The site on this target, a PilT domain protein from Deinococcus, poses a problem of mixed chemistry. Flexible arginines and lysine sit close to acidic side chains, histidines and small loop residues, so a helical binder has to reconcile charge, shape and hydrogen bonding across one surface.

Target sequence: MLPMTLPTRCVLDASSLLSYVLNKEGASSVAELLENSAMHAVTWTEMLTQLSRRSDVHEPDLVAARLKKVIRIDVGHEHDAELAGRLAALGPQSGLSLGDRYALAMAARLDVPVVTAHSHWAALDLSTLPGSLRIHSIR

Starting 82-residue minibinder: MSPEEREKDRKRIEILEGIEKELDGIAEEFPGNEEIMNRVAQLHSGVSEALNADRVDEDLFDEVKNEFEELKEVVARARAAR

The two are predicted to dock like this:
């Protein structure tokens, strides 16, 4: 069989991947989406930070290594920074971290869904992003 | 960070993780309640911000705890109204 790169299916935010790691509500939905999923490198930084600091995550280095075998960490594109920057207009009430903005920006650029545990993302005004970004909430 | 500061930070992390778990339950109980869901979203953001730093910022921690206590009062009223 010839090796090939499959197209990106979805972009994960840290909340969705953490739900999978902690086996929280929605974990099985995330598990079904891991194949050909991606995470922006900025979002991955936030994920690693939480894995290392949380008391309910055991052996965070091993968890991180396992996750990298099943998801693709994508350094993204310069345009992601511009798109993520546009989301600052939503203000702090949006609840979006920097990693969240990059996850949304990359998903919009790739024209794929973003997968999140944050149910309120569906109500966000994402009109500054290109296209019609699809948000898949696992809760 | 001193041993005393590390222990304080660890206890704050555990409290934040507990708040996070309760927020998940509240969101599941009241998925159509806009005020509750907005407050849950705000608190999730505060918890995530607190956990994304090298140590839990004391002012942010106190703010999250206060907002969580306010949410619990809102939830109690919503439960009583059902």
């Amino acid at each position: 069989m010839l090796p090939m790169t499959l197209p990106t299916r979805c972009v994960l935010d840290a909340s969705s991947l953490l739900s999978y790691v902690l086996n929280k509500e929605g974990a099985s939905s995330v598990a079904e989406l891991l194949e050909n999923s991606a995470m922006h490198a900025v979002t991955w930084t936030e994920m690693l930070t939480q894995l290392s600091r949380r008391s309910d995550v055991h052996e965070p280095d091993l968890v991180a290594a396992r996750l990298k075998k099943v998801i693709r960490i994508d350094v993204g594109h310069e345009h992601d920074a511009e798109l993520a920057g546009r989301l600052a207009a939503l203000g702090p009430q949006s609840g979006l971290s920097l990693g969240d903005r990059y996850a949304l920006a990359m998903a919009a650029r790739l024209d794929v869904p973003v997968v999140t545990a944050h149910s309120h993302w569906a109500a966000l005004d994402l009109s500054t992003l290109p296209g019609s970004l699809r948000i898949h909430s696992i809760r | 960070m001193s041993p005393e500061e590390r222990e304080k930070d660890r206890k704050r992390i555990e409290i934040l993780e507990g708040i996070e778990k309760e927020l998940d339950g509240i969101a599941e109980e009241f998925p159509g309640n806009e005020e509750i869901m907005n407050r849950v979203a705000q608190l999730h953001s505060g918890v995530s911000e607190a956990l994304n730093a090298d140590r839990v910022d004391e002012d942010l921690f106190d703010e999250v705890k206060n907002e969580f206590e306010e949410l619990k009062e809102v939830v109690a009223r919503a439960r009583a109204a059902r």

At the outset, the binder's first helix runs past the target's R53–D56 stretch toward K24 and R139, while its second helix meets target H120, G95, Q50 and E46. Every structure and outcome here is computed from a predicted interface, and none is measured. Each design is compared with the baseline, the best sequence so far.

## Design 1

With E20Q, K21E and H44Q in place, the binder is predicted to hold the target more loosely. Binder E20 had formed salt bridges with target K24 and R54, which a neutral amide cannot do. K21 had no steady partner, and H44 only grazed target H118 and R139. The lost charge is a plausible cause, but the model cannot place this variant reliably.

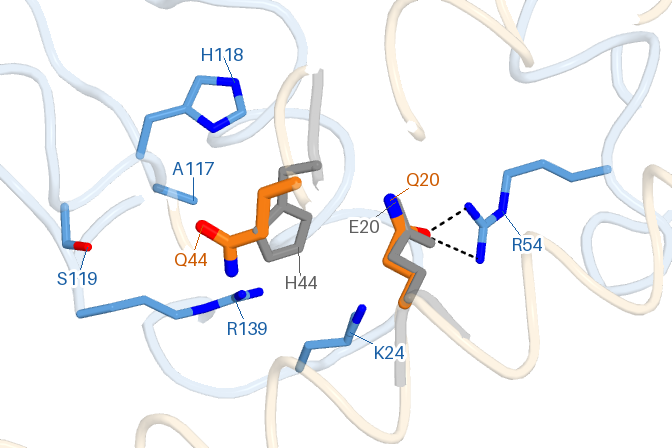
E20Q and H44Q near target K24, R54, H118 and R139, with old side chains gray, new ones orange and target residues blue. Each close-up shows one of several predicted models, with close polar atoms joined by dashes; the discussion ignores those that don't recur across predictions.

## Design 2

After D9N, L51I and N52G, the binder is expected to bind more loosely. D9 had paired with target R53, L51 lay against target Q50 with its backbone bonded to R53, and N52 rested on target E46. No dependable pose emerges, so I can only suspect the lost charge and the reshaped end of helix 2.

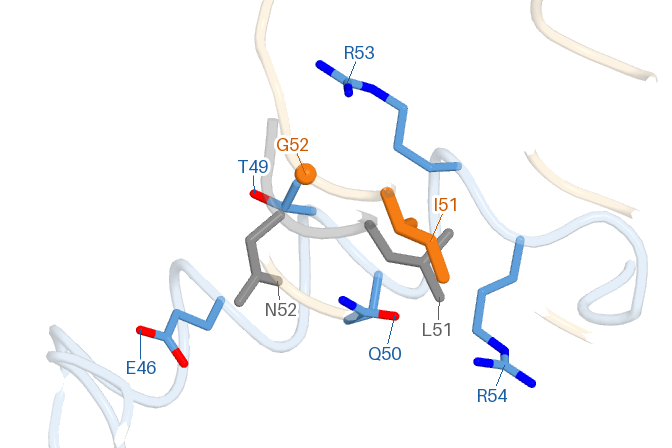
L51I and N52G beside target E46, Q50 and R53.

## Design 3

The E17R, A53F variant is a drop, predicted to bind far worse. E17 had lain against target R54 and hydrogen-bonded to target S55, and the binder's A53 backbone had bonded to target R53. Arginine could meet repulsion from R54 and phenylalanine could crowd the loop, though the pose is too uncertain to tell.

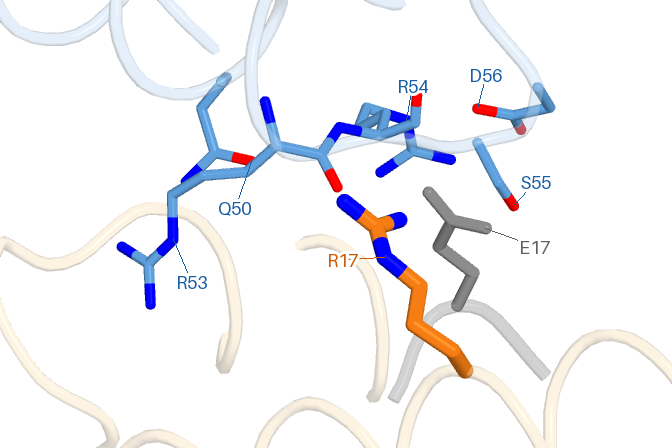
E17R beside target R53, R54, S55 and D56.

## Design 4

Honestly, the E17D, D24Y mutant looks like a step backward in the prediction. It shortens the side chain that reached target S55 and removes binder D24's salt bridges to target K24 and R139. With no trustworthy placement, the two effects cannot be separated.

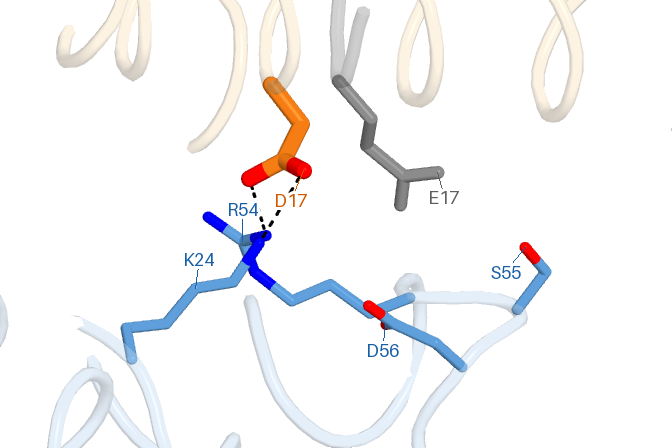
E17D near target K24, R54, S55 and D56.

## Design 5

With D24Y and E67L in place, modelled binding is about as before, and the baseline stays. Y24 trades the salt bridges for packing against target A117, H118 and R139, while binder M37 and H44 settle onto target H120. Position 67, on helix 3, has no steady contact either way. The new packing may roughly repay the lost charge pairing.

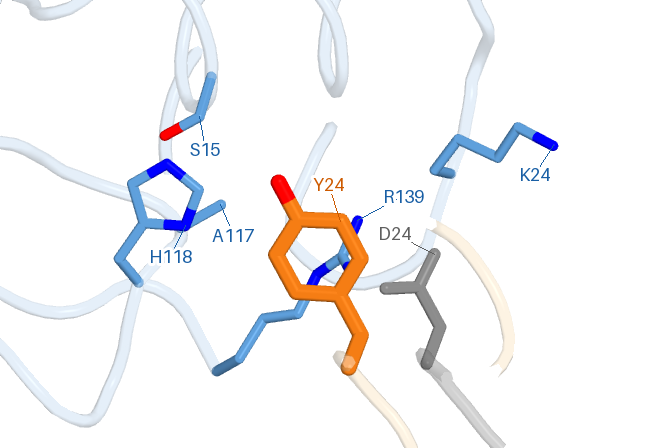
D24Y among target K24, A117, H118 and R139.

## Design 6

After I13R, Q42K and S45R, the binder is predicted to bind more loosely. I13 had packed against target R53, S45 sat on target G95, and Q42 brushed target Q93. Adding positive charge opposite an arginine-bearing surface seems unhelpful, but there is no reliable pose to confirm that.

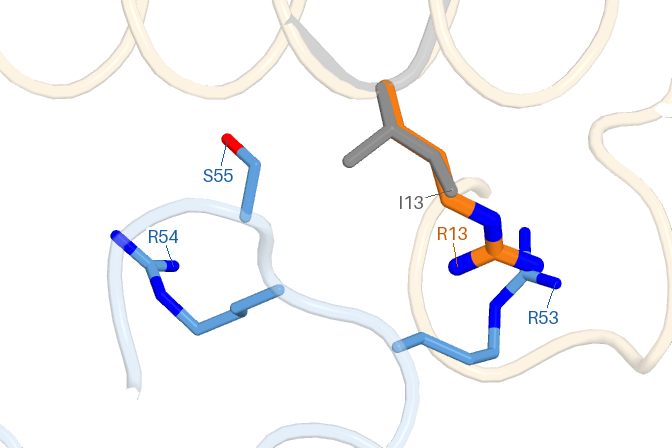
I13R, laid onto the earlier design's pose, near target R53, R54 and S55.

## Design 7

The E17N, L51Q, R55L variant is one to discard, with weaker predicted binding. It neutralizes the acid beside target R54 and makes the leucine on target Q50 polar; binder R55 had only skimmed target R53. The docking is unresolved, leaving the cause open.

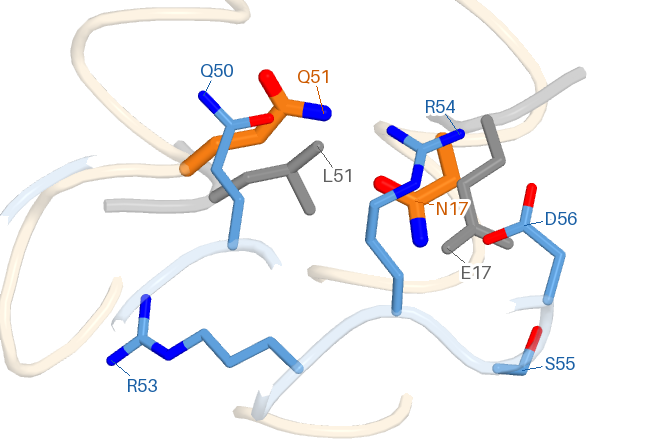
E17N and L51Q along target Q50 and R53–D56.

## Design 8

Frankly, the computed result for E17K with S45T looks like a long step backward. Threonine adds a branch where serine lay close to target G95, and lysine reverses the charge beside target R54. The pose is again uncertain, but both designs with a base at binder position 17 fare very poorly, which suggests repulsion.

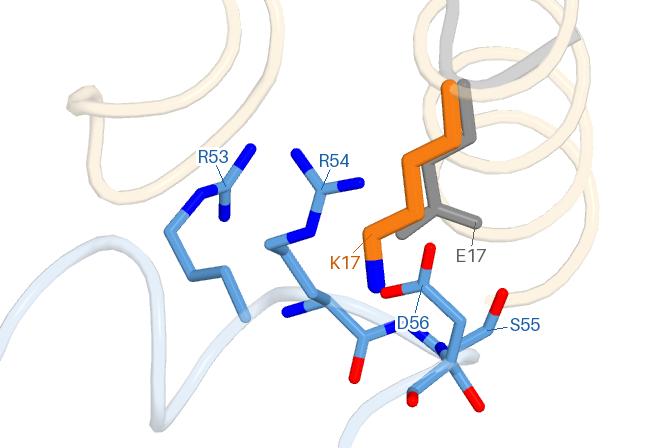
E17K, laid onto the earlier design's pose, near target R53–D56.

## Design 9

Once R10Q and A41G go in, the binder is predicted to grip more tightly, and this becomes the baseline. R10 had no steady partner, whereas Q10 packs on and hydrogen-bonds to target S55 and D56, its amide able to both donate and accept. G41 gives up alanine's contact with target H120 and just brushes Q93. The pose shifts: binder R6 reaches the backbone of target S52 and R54, while E17 loses its hydrogen bonds to S55. Either mutation could drive the gain.

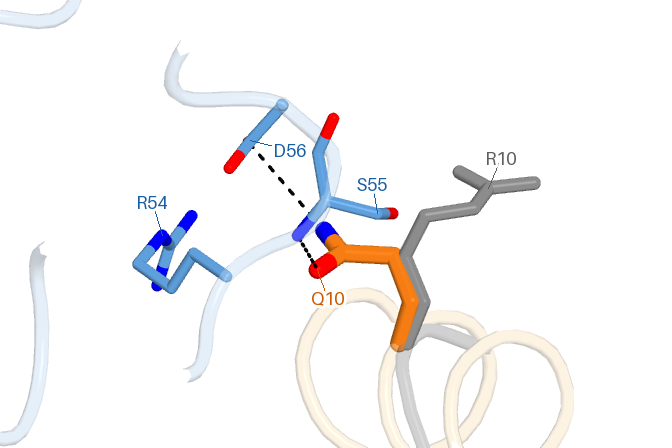
R10Q at target R54, S55 and D56, with the old binder laid onto the new pose.

## Design 10

After R6H, D9A and H44L, the binder's computed hold on the target is looser. H6 still finds target backbone, now at R53 and R54, and L44 packs on target H120 as histidine did. A9, however, cannot keep the salt bridge to target R53. That is my main suspect, although binder D24, S48 and L51 also lose hydrogen bonds.

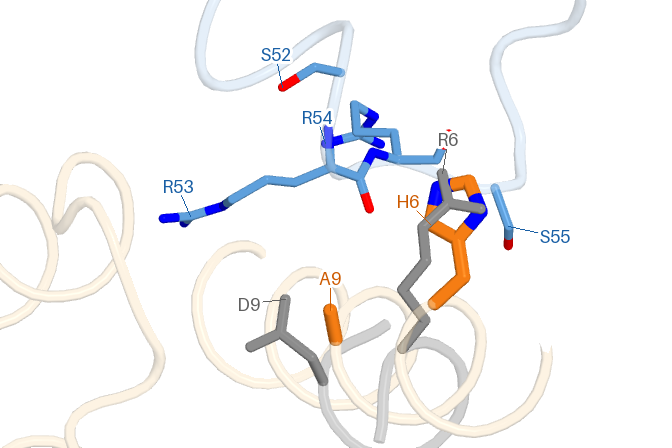
R6H and D9A against target S52–S55.

## Design 11

The D24E, A53G, R55M variant brings no predicted gain or loss and is not kept. E24 retains the salt bridge to target R139 but loses aspartate's hydrogen bond to S119 and approaches the like-charged E25. In the binder's loop, G53 bonds through its backbone to target Q50 as well as R53, and M55 stays peripheral. The exchanges appear to cancel.

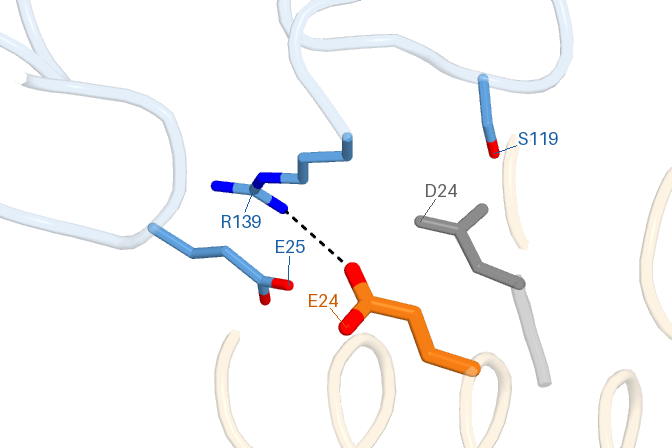
D24E near target E25, S119 and R139.

## Design 12

The K21E, D24Y mutant looks like an improvement in the model and becomes the baseline. K21 had merely grazed target E25, whereas E21 forms a salt bridge with target K24. Y24 exchanges polar bonds to target S119 and R139 for packing on A117, H118 and R139. The pose shifts, restoring binder E17's hydrogen bonds to target S55 at the expense of backbone bonds made by binder R6 and Q10. Tyrosine brought no gain in designs 4 and 5, so it may need the neighboring acid or the updated baseline.

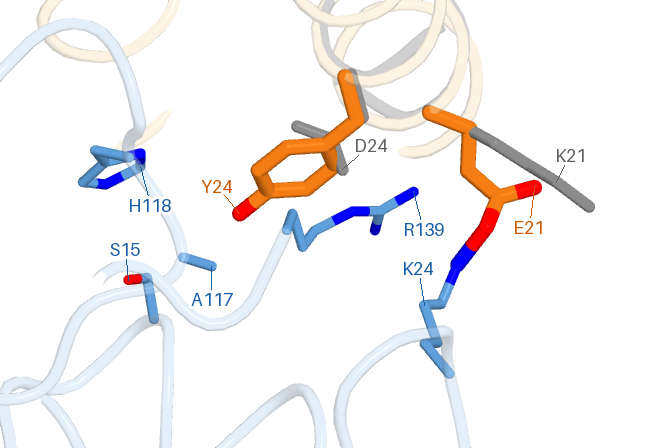
D24Y and K21E near target K24, A117, H118 and R139, with the old binder laid onto the new pose.

## Design 13

With A27L and M37Q in place, predicted binding is much looser. L27 hardly reaches target S119, just like alanine. M37 had packed on target S119 and H120, but the more polar Q37 makes no steady contact. The binder shifts, with Q10 replacing E17 on target S55. Losing methionine's packing is a reasonable explanation, though leucine may contribute.

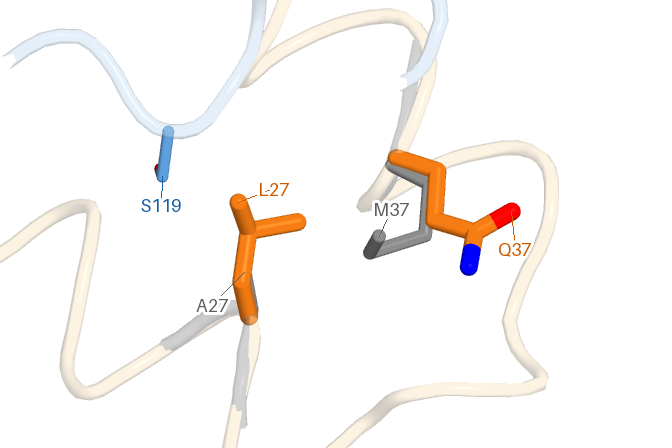
M37Q and A27L near target S119, with the old binder laid onto the new pose.

## Design 14

After E20L, E21K and A53L, the binder is expected to bind far more loosely. The acids that paired with target R54 and K24 both go, and the loop beside target R53 gains bulk. No credible pose remains, but this echoes design 3, which also combined added positive charge with a large residue at binder position 53.

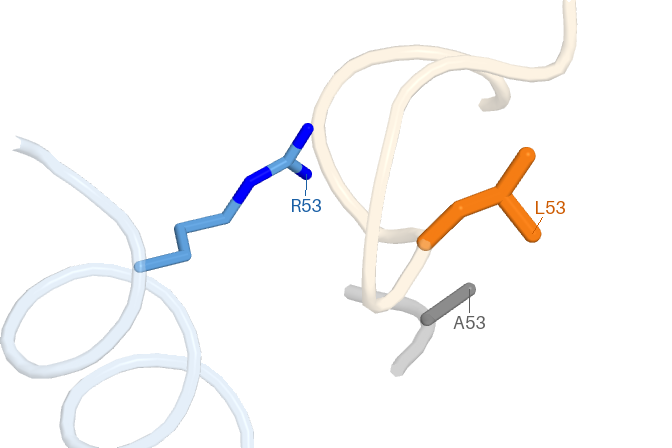
A53L beside target R53.

## Design 15

The E17D, E21D, Q42F variant is a keeper, predicted to bind better, and is the new baseline. D17 gives up glutamate's hydrogen bonds to target S55 and forms salt bridges with target K24 and R54, though it stays near the acidic D56. D21 keeps the bridge to K24 and packs against it. Where Q42 brushed target Q93, F42 lies on P92, a good partner for an aromatic ring. Binder Q10 takes over S55, and E20 releases R54. E17D was part of a loss in design 4, so context seems to matter, and no single mutation can claim this gain.

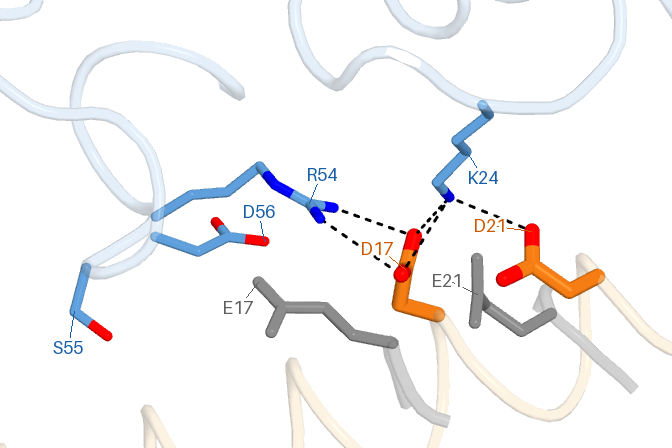
E17D and E21D near target K24, R54, S55 and D56.

## Design 16

In the prediction, the E14F, Y24M mutant looks like a step backward. F14 introduces contact with target D56, but a nonpolar ring is a poor match for a carboxylate. M24 keeps target A117 and R139 and loses H118, which tyrosine's flat ring had covered. Either change could account for the decline.

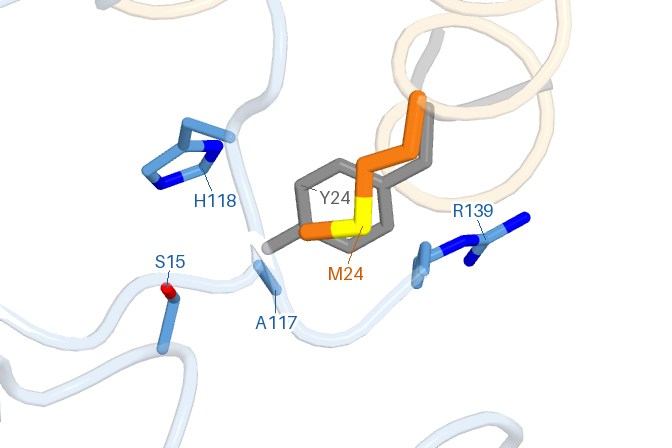
Y24M among target A117, H118 and R139.

## Design 17

With E28Y and V56S in place, the binder is expected to bind much more weakly. E28 had packed on and paired with target R139, despite lying near target E25; Y28 holds nothing steadily. Binder S56 loses valine's glancing touch on target R53, and binder D9's salt bridge to R53 disappears too. Losing charge pairs at both ends of helix 1 plausibly explains the drop.

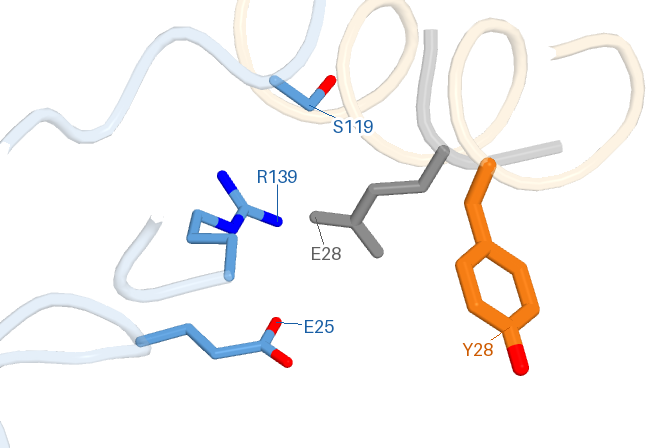
E28Y near target E25, S119 and R139.

## Design 18

After S45R and E70A, the binder is predicted to bind far more loosely. S45 had hydrogen-bonded to the backbone of target P92 and G95. R45 only packs on G95, and the backbone bond between binder G41 and target G95 is lost. Position 70 makes no steady contact, so arginine is the likelier cause, probably too large for this close approach.

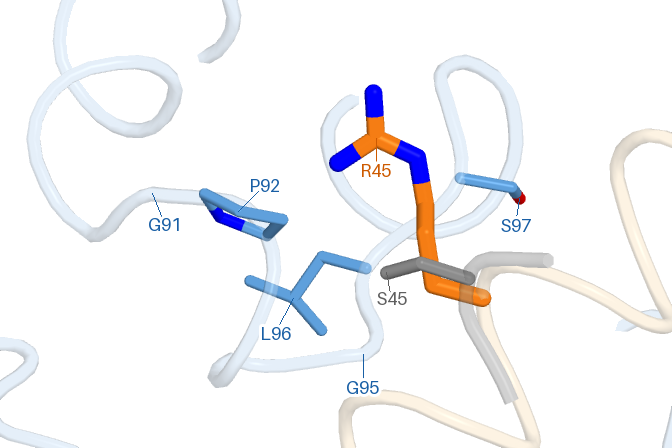
S45R against target P92, G95 and L96.

## What this target wants

The best overall is design 15, which differs from the start by R10Q, E17D, K21D, D24Y, A41G and Q42F. Its predicted binding is far better than the starting design's, with a confidently modelled interface.

Final sequence: MSPEEREKDQKRIEILDGIEDELYGIAEEFPGNEEIMNRVGFLHSGVSEALNADRVDEDLFDEVKNEFEELKEVVARARAAR

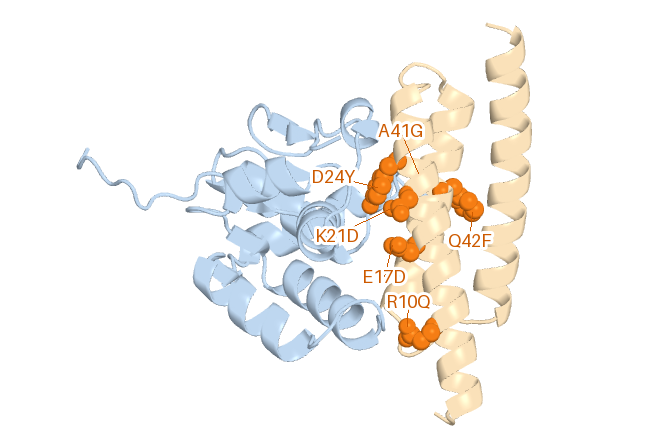
The whole final complex, with the target pale blue, the binder pale orange and side chains that differ from the start as orange spheres.

The predictions favor a first helix with acids placed against the target's bases: binder D9 at R53, D17 at K24 and R54, D21 at K24, and E28 at R139. Between them, binder Q10 offers an amide to target S55, I13 packs on R53, and the Y24 ring covers A117, H118 and R139.

On the second helix they favor small residues at binder positions 41 and 45, which hydrogen-bond to the backbone of the target's P92–G95 turn. Larger side chains flank these, with binder F42 on target P92, and M37 and H44 on target H120. Binder L51 packs on target Q50, while backbone groups at binder positions 50, 51 and 53 hold target R53.

The models disfavor bases at binder positions 13, 17 and 21, loss of the acids at 9, 20 or 28, glutamine at 37, and bulk at 45 or 53. Since every design changed several residues together, these preferences are inferred from combinations.